# Side-chain swaps in a minibinder against a Flavobacterium metalloprotease

The target is a matrixin family metalloprotease from Flavobacterium sp.

Target sequence: MINLQKKNIADSLDFILGLTSKDISVTKKDKWGKIKTPTYKYADWGIMGLAYCPGNSCIVSTFRIQHPSSKKHFTRFKKVAVHEFGHNLGLPHCPDKTCVMTDAVESVKTIDNAKLELCGKCKSQLD

Starting binder: QKKSEDEKKKEIIENAQKNLKEYYEKLGASEEEIKKKMKKLKKEAKEILDSDYSPKEKLIKLIGLLLEYLNDSIGEPPSNFDGFVIKLKYPKTQ

Predicted structure:
């Protein structure tokens, strides 16, 4: 399922962000292609979004970012969406914990601490 | 050689409008309300496209703009749009 690939068709790129309320996951593997240990954790590792880096498609799941406040829920959603699209444009994870590109795969607390903005370093990587 | 910059910008805006119009129609918005939203979207998207930002930064800003229109609800924040797809057509450049 996560085997999305770039498509070079015609004079334009179709950037696609798919949206779902269902949970999504990946299999985490080591550098030898084996599932990381402990296997029960990494065979079905829950994520909030996934994107090719670079690429032109990504998916965002709201399942793991739910919040009783609709405002906070939507803010989390926007941060995840911008993050995944940043990967499509070639941005890696950022060590700045307040950058929208920070690695937040494991915790919504990290999403909540990040700003809905690229830091200056990530902006400069876009050219 | 094929399309002018103004024609490319027009296509980007029209494709974004089409994508969000489908969203609002599914929410049951009136044609009058959709027309107002599409006019506002066109103005805001043109400001981004006419800016001095890099092409990639324009793309991020356009995605951010489209996401705000998902939250600019005719009733509800976007909590139940399973299977909805945001599409952004952007000409190959550079």
């Amino acid at each position: 399922m996560i085997n999305l690939q770039k498509k070079n068709i015609a004079d334009s790129l179709d950037f696609i962000l798919g949206l779902t309320s269902k949970d999504i996951s990946v299999t985490k593997k080591d550098k030898w292609g084996k599932i990381k240990t402990p296997t029960y954790k990494y065979a079905d590792w829950g994520i909030m979004g996934l994107a090719y880096c670079p690429g032109n498609s990504c998916i965002v799941s709201t399942f793991r970012i739910q919040h009783p406040s609709s405002k906070k829920h939507f803010t989390r959603f926007k941060k995840v969406a911008v993050h995944e699209f940043g990967h499509n444009l070639g941005l890696p994870h950022c060590p700045d914990k307040t950058c929208v590109m920070t690695d937040a795969v494991e915790s919504v607390k990290t999403i909540d601490n990040a700003k809905l903005e690229l830091c200056g370093k990530c902006k400069s990587q876009l050219d | 050689q094929k399309k002018s910059e103004d024609e490319k910008k027009k296509e980007i805006i029209e494709n974004a409008q089409k994508n969000l119009k489908e969203y609002y129609e599914k929410l049951g918005a009136s044609e009058e309300e959709i027309k107002k939203k599409m006019k506002k979207l066109k103005k805001e998207a043109k400001e981004i496209l006419d800016s001095d930002y890099s092409p990639k930064e324009k793309l991020i800003k356009l995605i951010g703009l489209l996401l705000e229109y998902l939250n600019d609800s005719i009733g509800e924040p976007p909590s139940n749009f399973d299977g909805f797809v945001i599409k952004l057509k952007y000409p190959k450049t550079q």

All structures and effects on binding here are computed, not measured, and reflect how a structure prediction model judges the interface.

## 1. Asparagine 71 to lysine

Swapping the binder's asparagine 71 to lysine raises predicted affinity. This loop residue lies against the target's Phe74 both before and after, so the contacts don't explain the gain, though lysine's longer carbon chain may cover the ring better. This becomes the working design.

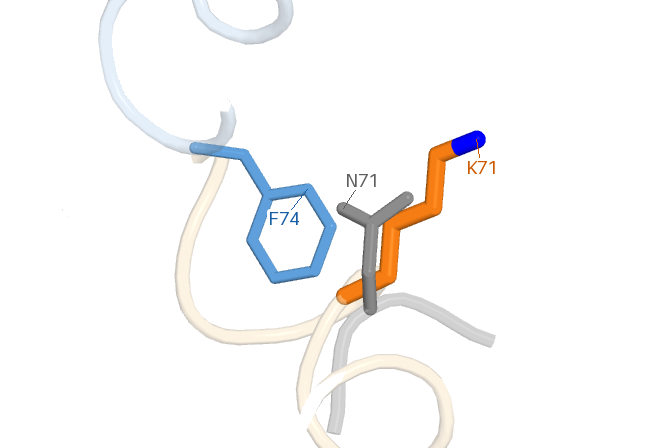
Asparagine 71 (gray) to lysine (orange), with the target's Phe74 in blue. Here and below, any dashes link polar atoms that lie close in one sampled model; the description keeps to bonds found in a majority of the models.

## 2. Positions 59, 74 and 90

This design combines leucine 59 to isoleucine, isoleucine 74 to valine and tyrosine 90 to phenylalanine. Predicted affinity falls, and none is kept.

The binder shifts, and position 59, in its third helix, trades the target's Phe85 for Leu89. Loop residue 74 adds packing against the target's His73, while strand residue 90 loses its backbone hydrogen bond to the target's Leu13 and rests on Phe15. No single swap can be blamed.

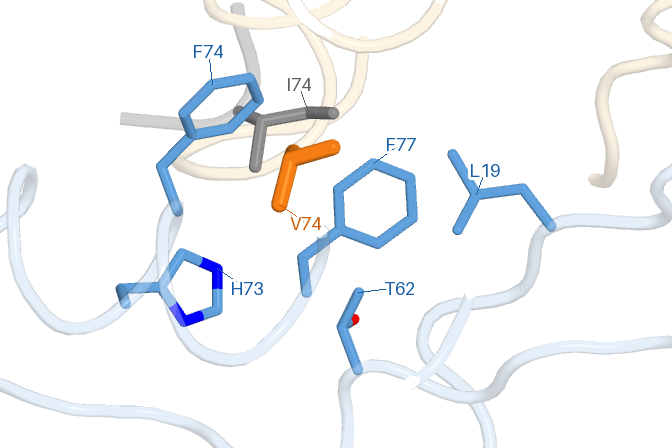
Isoleucine 74 to valine, with target residues including His73, Phe74 and Phe77.

## 3. Phenylalanine 81 to aspartate

Changing phenylalanine 81 to aspartate lowers predicted affinity. The ring on this binder loop sits against the target's Leu19, whereas aspartate only grazes Lys22. A charged group is probably a poor substitute beside a hydrophobic side chain, and Phe81 stays.

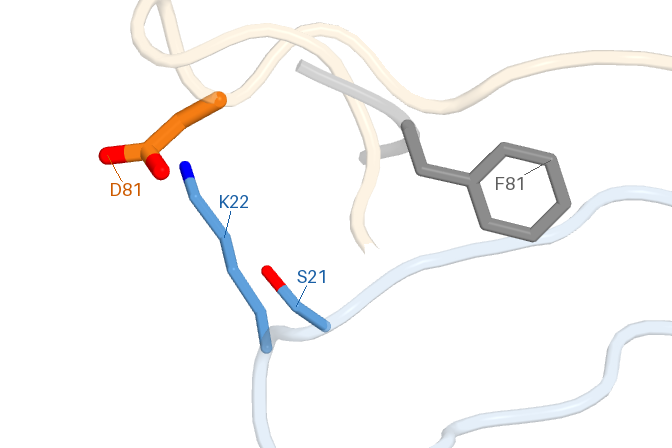
Phenylalanine 81 to aspartate near the target's Ser21 and Lys22, with the old binder overlaid on the new pose.

## 4. Positions 74, 88 and 89

With isoleucine 74 to glutamate, leucine 88 to methionine and lysine 89 to glutamate, predicted affinity holds about level, and the working design stands.

Binder residue 74 leaves the target's Phe74 and Phe77, and its backbone hydrogen bond moves from His73 to Ser70. Along the target's strand, binder residue 88 switches its backbone pairing from Phe15 to Leu13, and residue 89 moves from Asp14 to Ser12. These replacements, plus a new contact between binder Pro78 and target Leu19, may offset the losses.

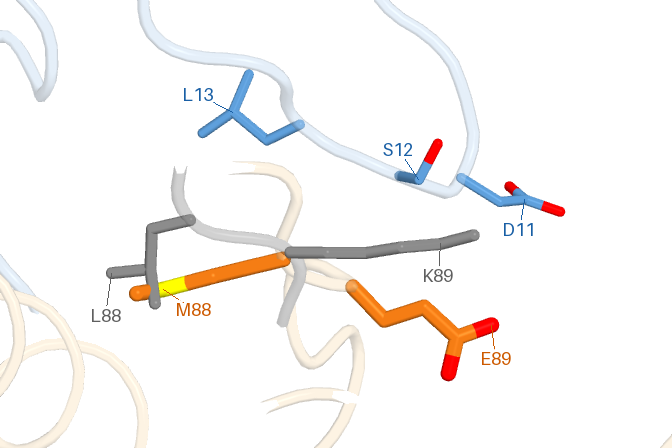
Leucine 88 to methionine and lysine 89 to glutamate by the target's Asp11, Ser12 and Leu13, with the old binder overlaid on the new pose.

## 5. Positions 56, 63 and 88

Lysine 56 to phenylalanine, isoleucine 63 to methionine and leucine 88 to isoleucine go in together. Predicted affinity falls sharply, so all are dropped.

Locally, little changes: helix residue 56 adds the target's Leu89 to its Leu126 contact, residue 63 still meets target Phe85, and residue 88 still pairs with target Phe15. However, the pose shifts and binder Leu67 loses target Ala81, suggesting that the new shapes disturb how the helix sits.

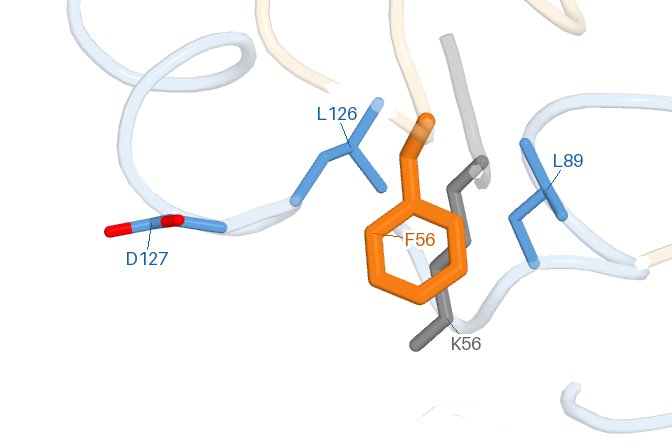
Lysine 56 to phenylalanine, with the target's Leu89, Leu126 and Asp127.

## 6. Leucine 67 to phenylalanine

Here the only swap is leucine 67 to phenylalanine, and predicted affinity falls. From the binder's third helix, leucine contacts the target's Phe77, Lys78 and Ala81. Phenylalanine keeps these and also reaches Leu17 and Leu19, so the contacts alone don't explain the result. The ring may be too bulky for this spot. Leucine stays.

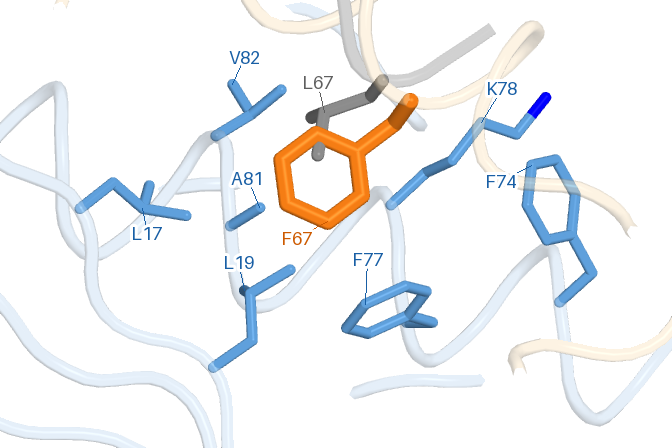
Leucine 67 to phenylalanine among target residues including Leu17, Leu19, Phe77, Lys78 and Ala81.

## 7. Phenylalanine 84 to valine

On swapping phenylalanine 84 to valine in the binder's strand, predicted affinity rises. Position 84 gives up a backbone hydrogen bond to the target's Leu19 and settles against Ile16. Its neighbor Val85 leaves the target's Ile16, pairs with the Leu17 backbone and packs against Leu17 and Leu19.

Valine's branched side chain favors strands, which may help this stretch align with the target. Val84 joins Lys71 in the working design.

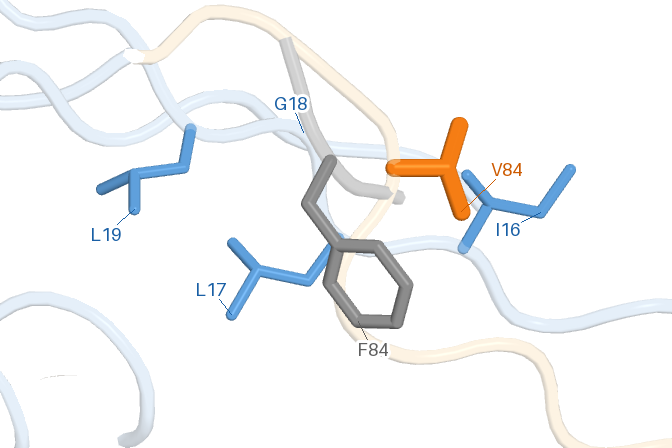
Phenylalanine 84 to valine, alongside the target's Ile16 through Leu19.

## 8. Positions 63, 87 and 88

Combining isoleucine 63 to leucine, lysine 87 to leucine and leucine 88 to proline brings a steep fall in predicted affinity. Nothing carries forward.

Binder Leu63 adds the target's Ala81 and Val82, while residue 87 leaves target Asp14 to pair with Phe15 and touch Phe85. Residue 88 loses its own backbone bond to target Phe15. Proline has no amide hydrogen to donate and suits strands poorly, making it a plausible culprit, though it is not tested alone.

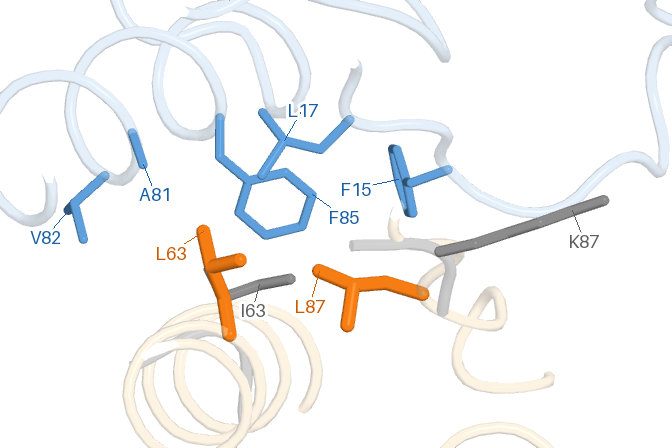
Lysine 87 to leucine and isoleucine 63 to leucine near the target's Phe15, Ala81, Val82 and Phe85, with the old binder overlaid on the new pose.

## 9. Positions 57, 63 and 88

The swaps are glutamate 57 to aspartate, isoleucine 63 to methionine and leucine 88 to methionine. Predicted affinity falls, leaving the working design unchanged.

The binder's shorter Asp57 loses the helix's contact with target Lys123. Its Met63 remains on target Phe85, and its Met88 keeps its backbone bond while adding packing against target Phe15 and Phe85. Elsewhere, contacts with the target's Lys78, Asp14 and Leu89 are lost, and the losses may together outweigh that gain.

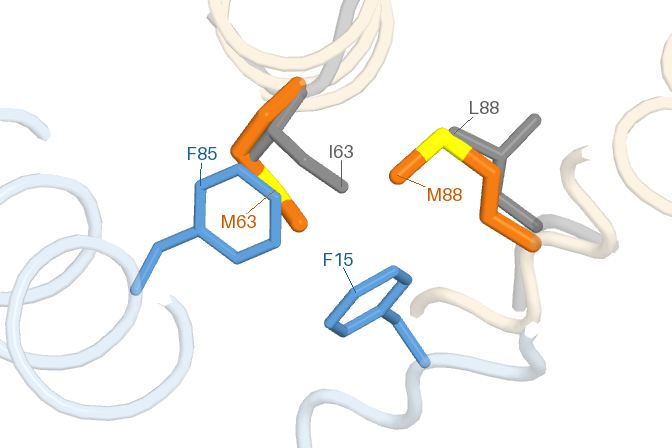
Leucine 88 and isoleucine 63, each to methionine, with the target's Phe15 and Phe85.

## 10. Lysine 87 to leucine

Taken alone, lysine 87 to leucine lowers predicted affinity and is discarded. The side chain moves from the target's Asp14 to Ile16, and binder Lys89 loses target Ser12. A positive charge near the acidic Asp14 seems more useful than another hydrophobic contact.

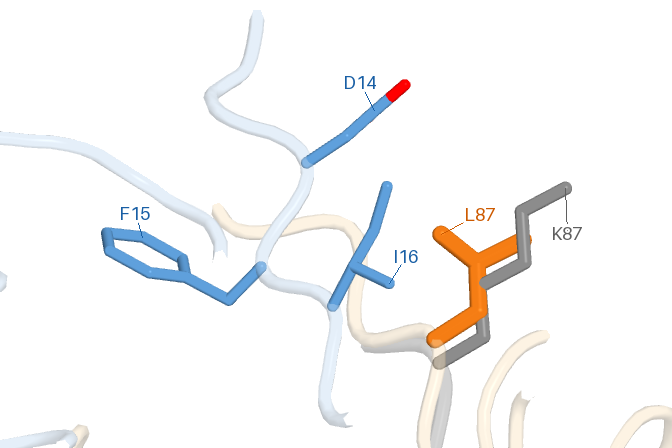
Lysine 87 to leucine, with the target's Asp14, Phe15 and Ile16.

## 11. Phenylalanine 81 to methionine

With phenylalanine 81 to methionine, predicted affinity falls. Methionine keeps the target's Leu19, adds Thr20 and Phe77, and makes a backbone hydrogen bond to Ser21. But binder Gly83 loses its pairing with target Leu19, and binder Val84 comes off target Ile16. The loop's gains may come at the strand's expense, and the swap is dropped.

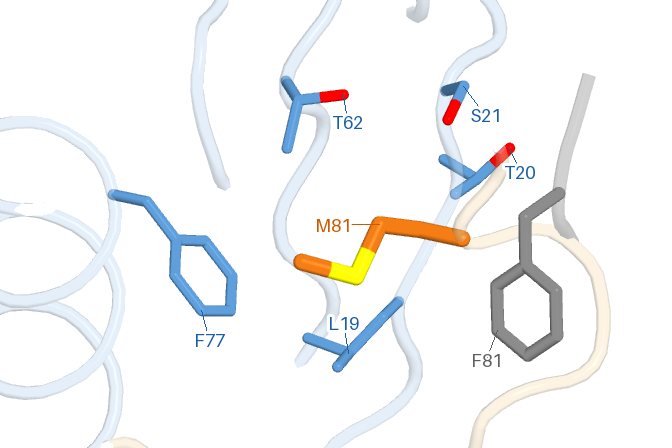
Phenylalanine 81 to methionine, with target residues including Leu19, Thr20, Ser21 and Phe77.

## 12. Positions 2, 56 and 71

This design carries lysine 2 to tyrosine, lysine 56 to phenylalanine and lysine 71 to leucine. Predicted affinity falls a long way, so the lysines stay.

Binder residue 2 loses a faint contact with target Lys7, and residue 71 remains on target Phe74. Binder Phe56 adds target Leu118, but its helix neighbors Leu59 and Ile60 both lose target Leu89, and Leu59 also loses target Phe15. The ring may crowd them out, although its effect is not isolated.

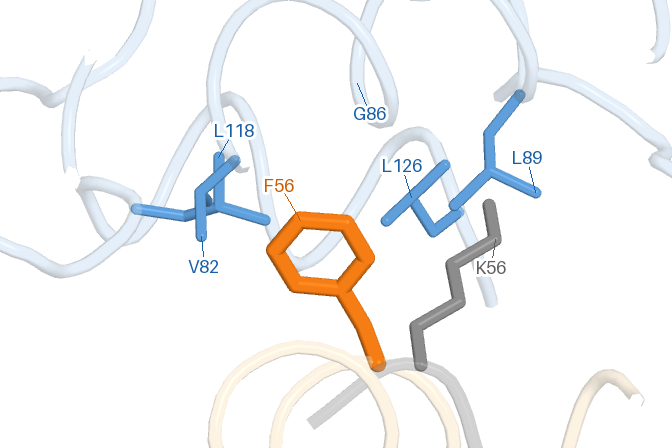
Lysine 56 to phenylalanine near the target's Leu89, Leu118 and Leu126, with the old binder overlaid on the new pose.

## 13. Lysine 92 to leucine

Swapping lysine 92 to leucine, in the loop after the binder's strand, makes predicted affinity fall. The backbone bond to the target's Asp11 survives, and packing moves from Ala10 to Ser12. Losing a positive charge beside that aspartate may matter, as may binder Lys87 and Tyr90 losing target Asp14 and Phe15, respectively. Lysine is retained.

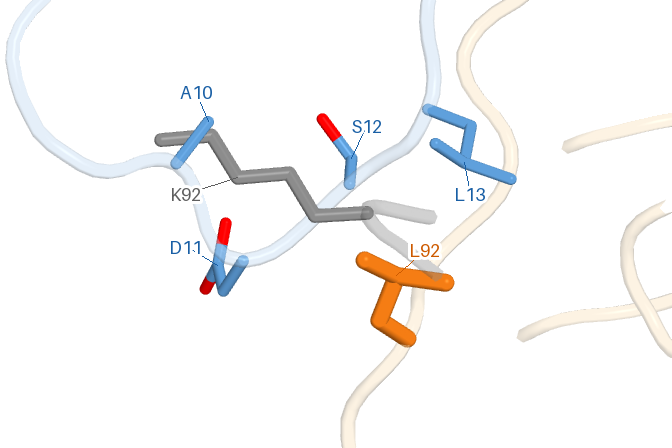
Lysine 92 to leucine by the target's Ala10 through Leu13, with the old binder overlaid on the new pose.

## 14. Positions 68, 72 and 79

Glutamate 68 to aspartate comes with aspartate 72 to asparagine and serine 79 to aspartate. Predicted affinity rises, and all three enter the working design.

On the binder's helix, Asp68 keeps the salt bridge to target Lys78 but no longer packs against it. Loop residue 72 has no stable target contact either way, and residue 79 loses a backbone hydrogen bond to target Ser21. Binder Ile74 gains one to target Ser70, so the loop may sit better, but the contacts don't single out a cause.

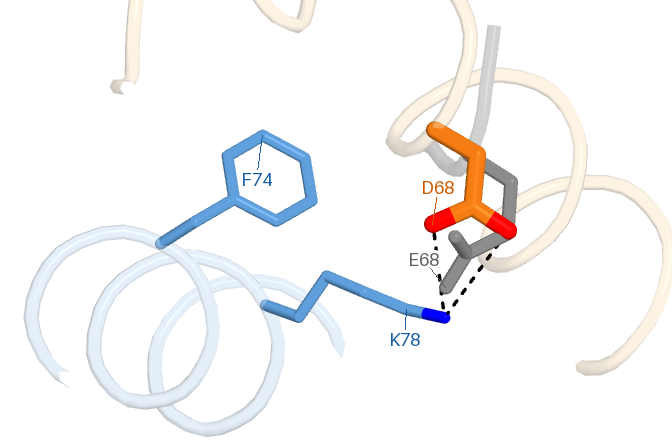
Glutamate 68 to aspartate, with the target's Phe74 and Lys78.

## 15. Positions 81, 87 and 92

Together, phenylalanine 81 to methionine, lysine 87 to leucine and lysine 92 to leucine lower predicted affinity, as each does alone. None is adopted.

Binder residue 81 only brushes the target before and after, and residue 92 keeps its contacts. Residue 87 exchanges target Asp14 for a backbone bond to Phe15, while binder Val84 and Val85 lose packing against target Ile16 and Leu17, respectively. Lost charge and looser strand packing could both contribute.

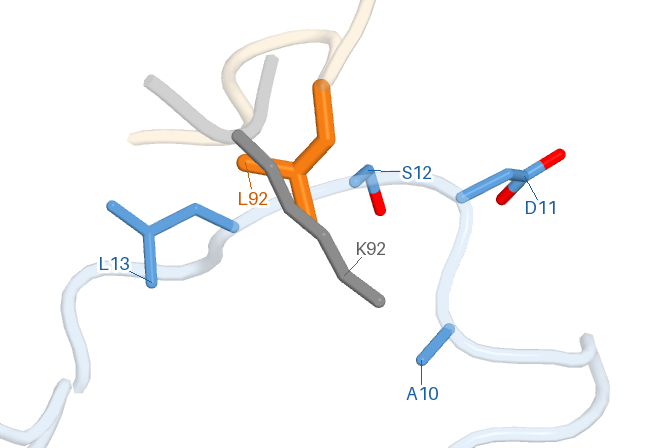
Lysine 92 to leucine, with the target's Ala10 through Leu13.

## 16. Positions 67, 82 and 92

With leucine 67 to glutamine, aspartate 82 to serine and lysine 92 to isoleucine, predicted affinity falls steeply, and the working design stands.

The binder cannot be placed reliably, so only the old contacts offer clues. Its Leu67 lies against the target's Phe77, Lys78 and Ala81, its Asp82 hydrogen-bonds to target Thr20 and Ser21, and its Lys92 pairs with target Asp11. The swaps may weaken three separate anchors at once.

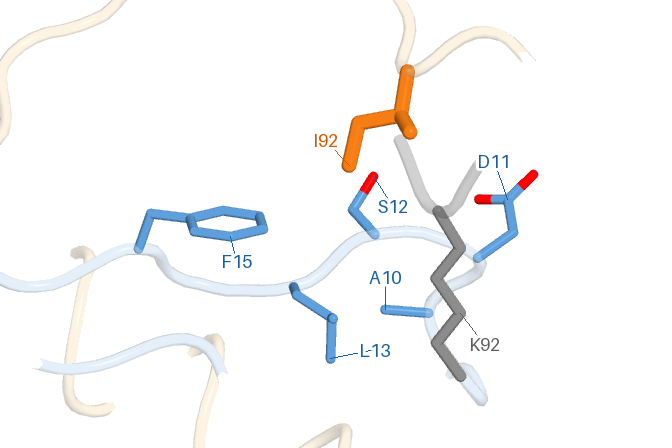
Lysine 92 to isoleucine by the target's Ala10 through Leu13 and Phe15, with the variant overlaid on the earlier design's pose.

## What this target wants

The best overall is design 14, with predicted affinity far above the start and a confidently modelled interface. It carries glutamate 68 to aspartate, asparagine 71 to lysine, aspartate 72 to asparagine, serine 79 to aspartate and phenylalanine 84 to valine.

Final binder: QKKSEDEKKKEIIENAQKNLKEYYEKLGASEEEIKKKMKKLKKEAKEILDSDYSPKEKLIKLIGLLLDYLKNSIGEPPDNFDGVVIKLKYPKTQ

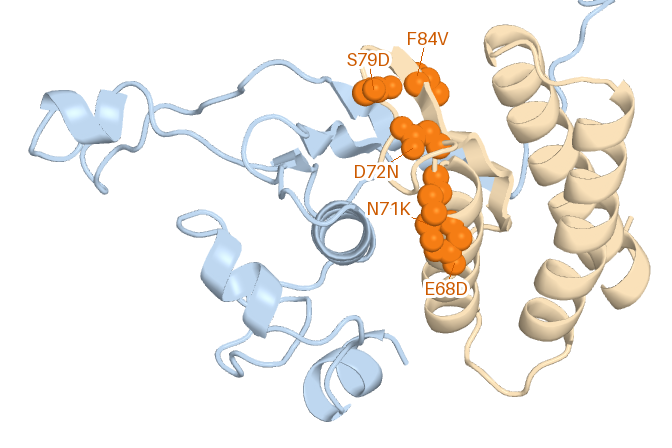
The final complex, with the target pale blue, the binder pale orange and side chains that differ from the start as orange spheres.

The predictions favor a binder strand, residues 83 to 90, paired backbone to backbone with the target's Leu13 to Leu19. Valine suits binder position 84, and lysines at 87 and 92 suit the target's acidic Asp14 and Asp11. Just before the strand, binder Asp82 supplies hydrogen bonds, and phenylalanine is preferred at 81 despite little final contact.

On the binder's helix, they favor aliphatic side chains at 59, 60, 63 and 67 against the target's Phe15, Phe77, Ala81, Phe85 and Leu89. Nearby, an acid at binder position 68 meets target Lys78, and lysine at 71 covers target Phe74.

The predictions disfavor phenylalanine at binder position 67, aspartate or methionine at 81, and leucine at 87 or 92. Phenylalanine at 56, methionine at 63 and proline at 88 are also suspect, though tested only in combination. Extra hydrophobic contact is no guarantee of higher predicted affinity here, particularly when neighboring residues lose their hold.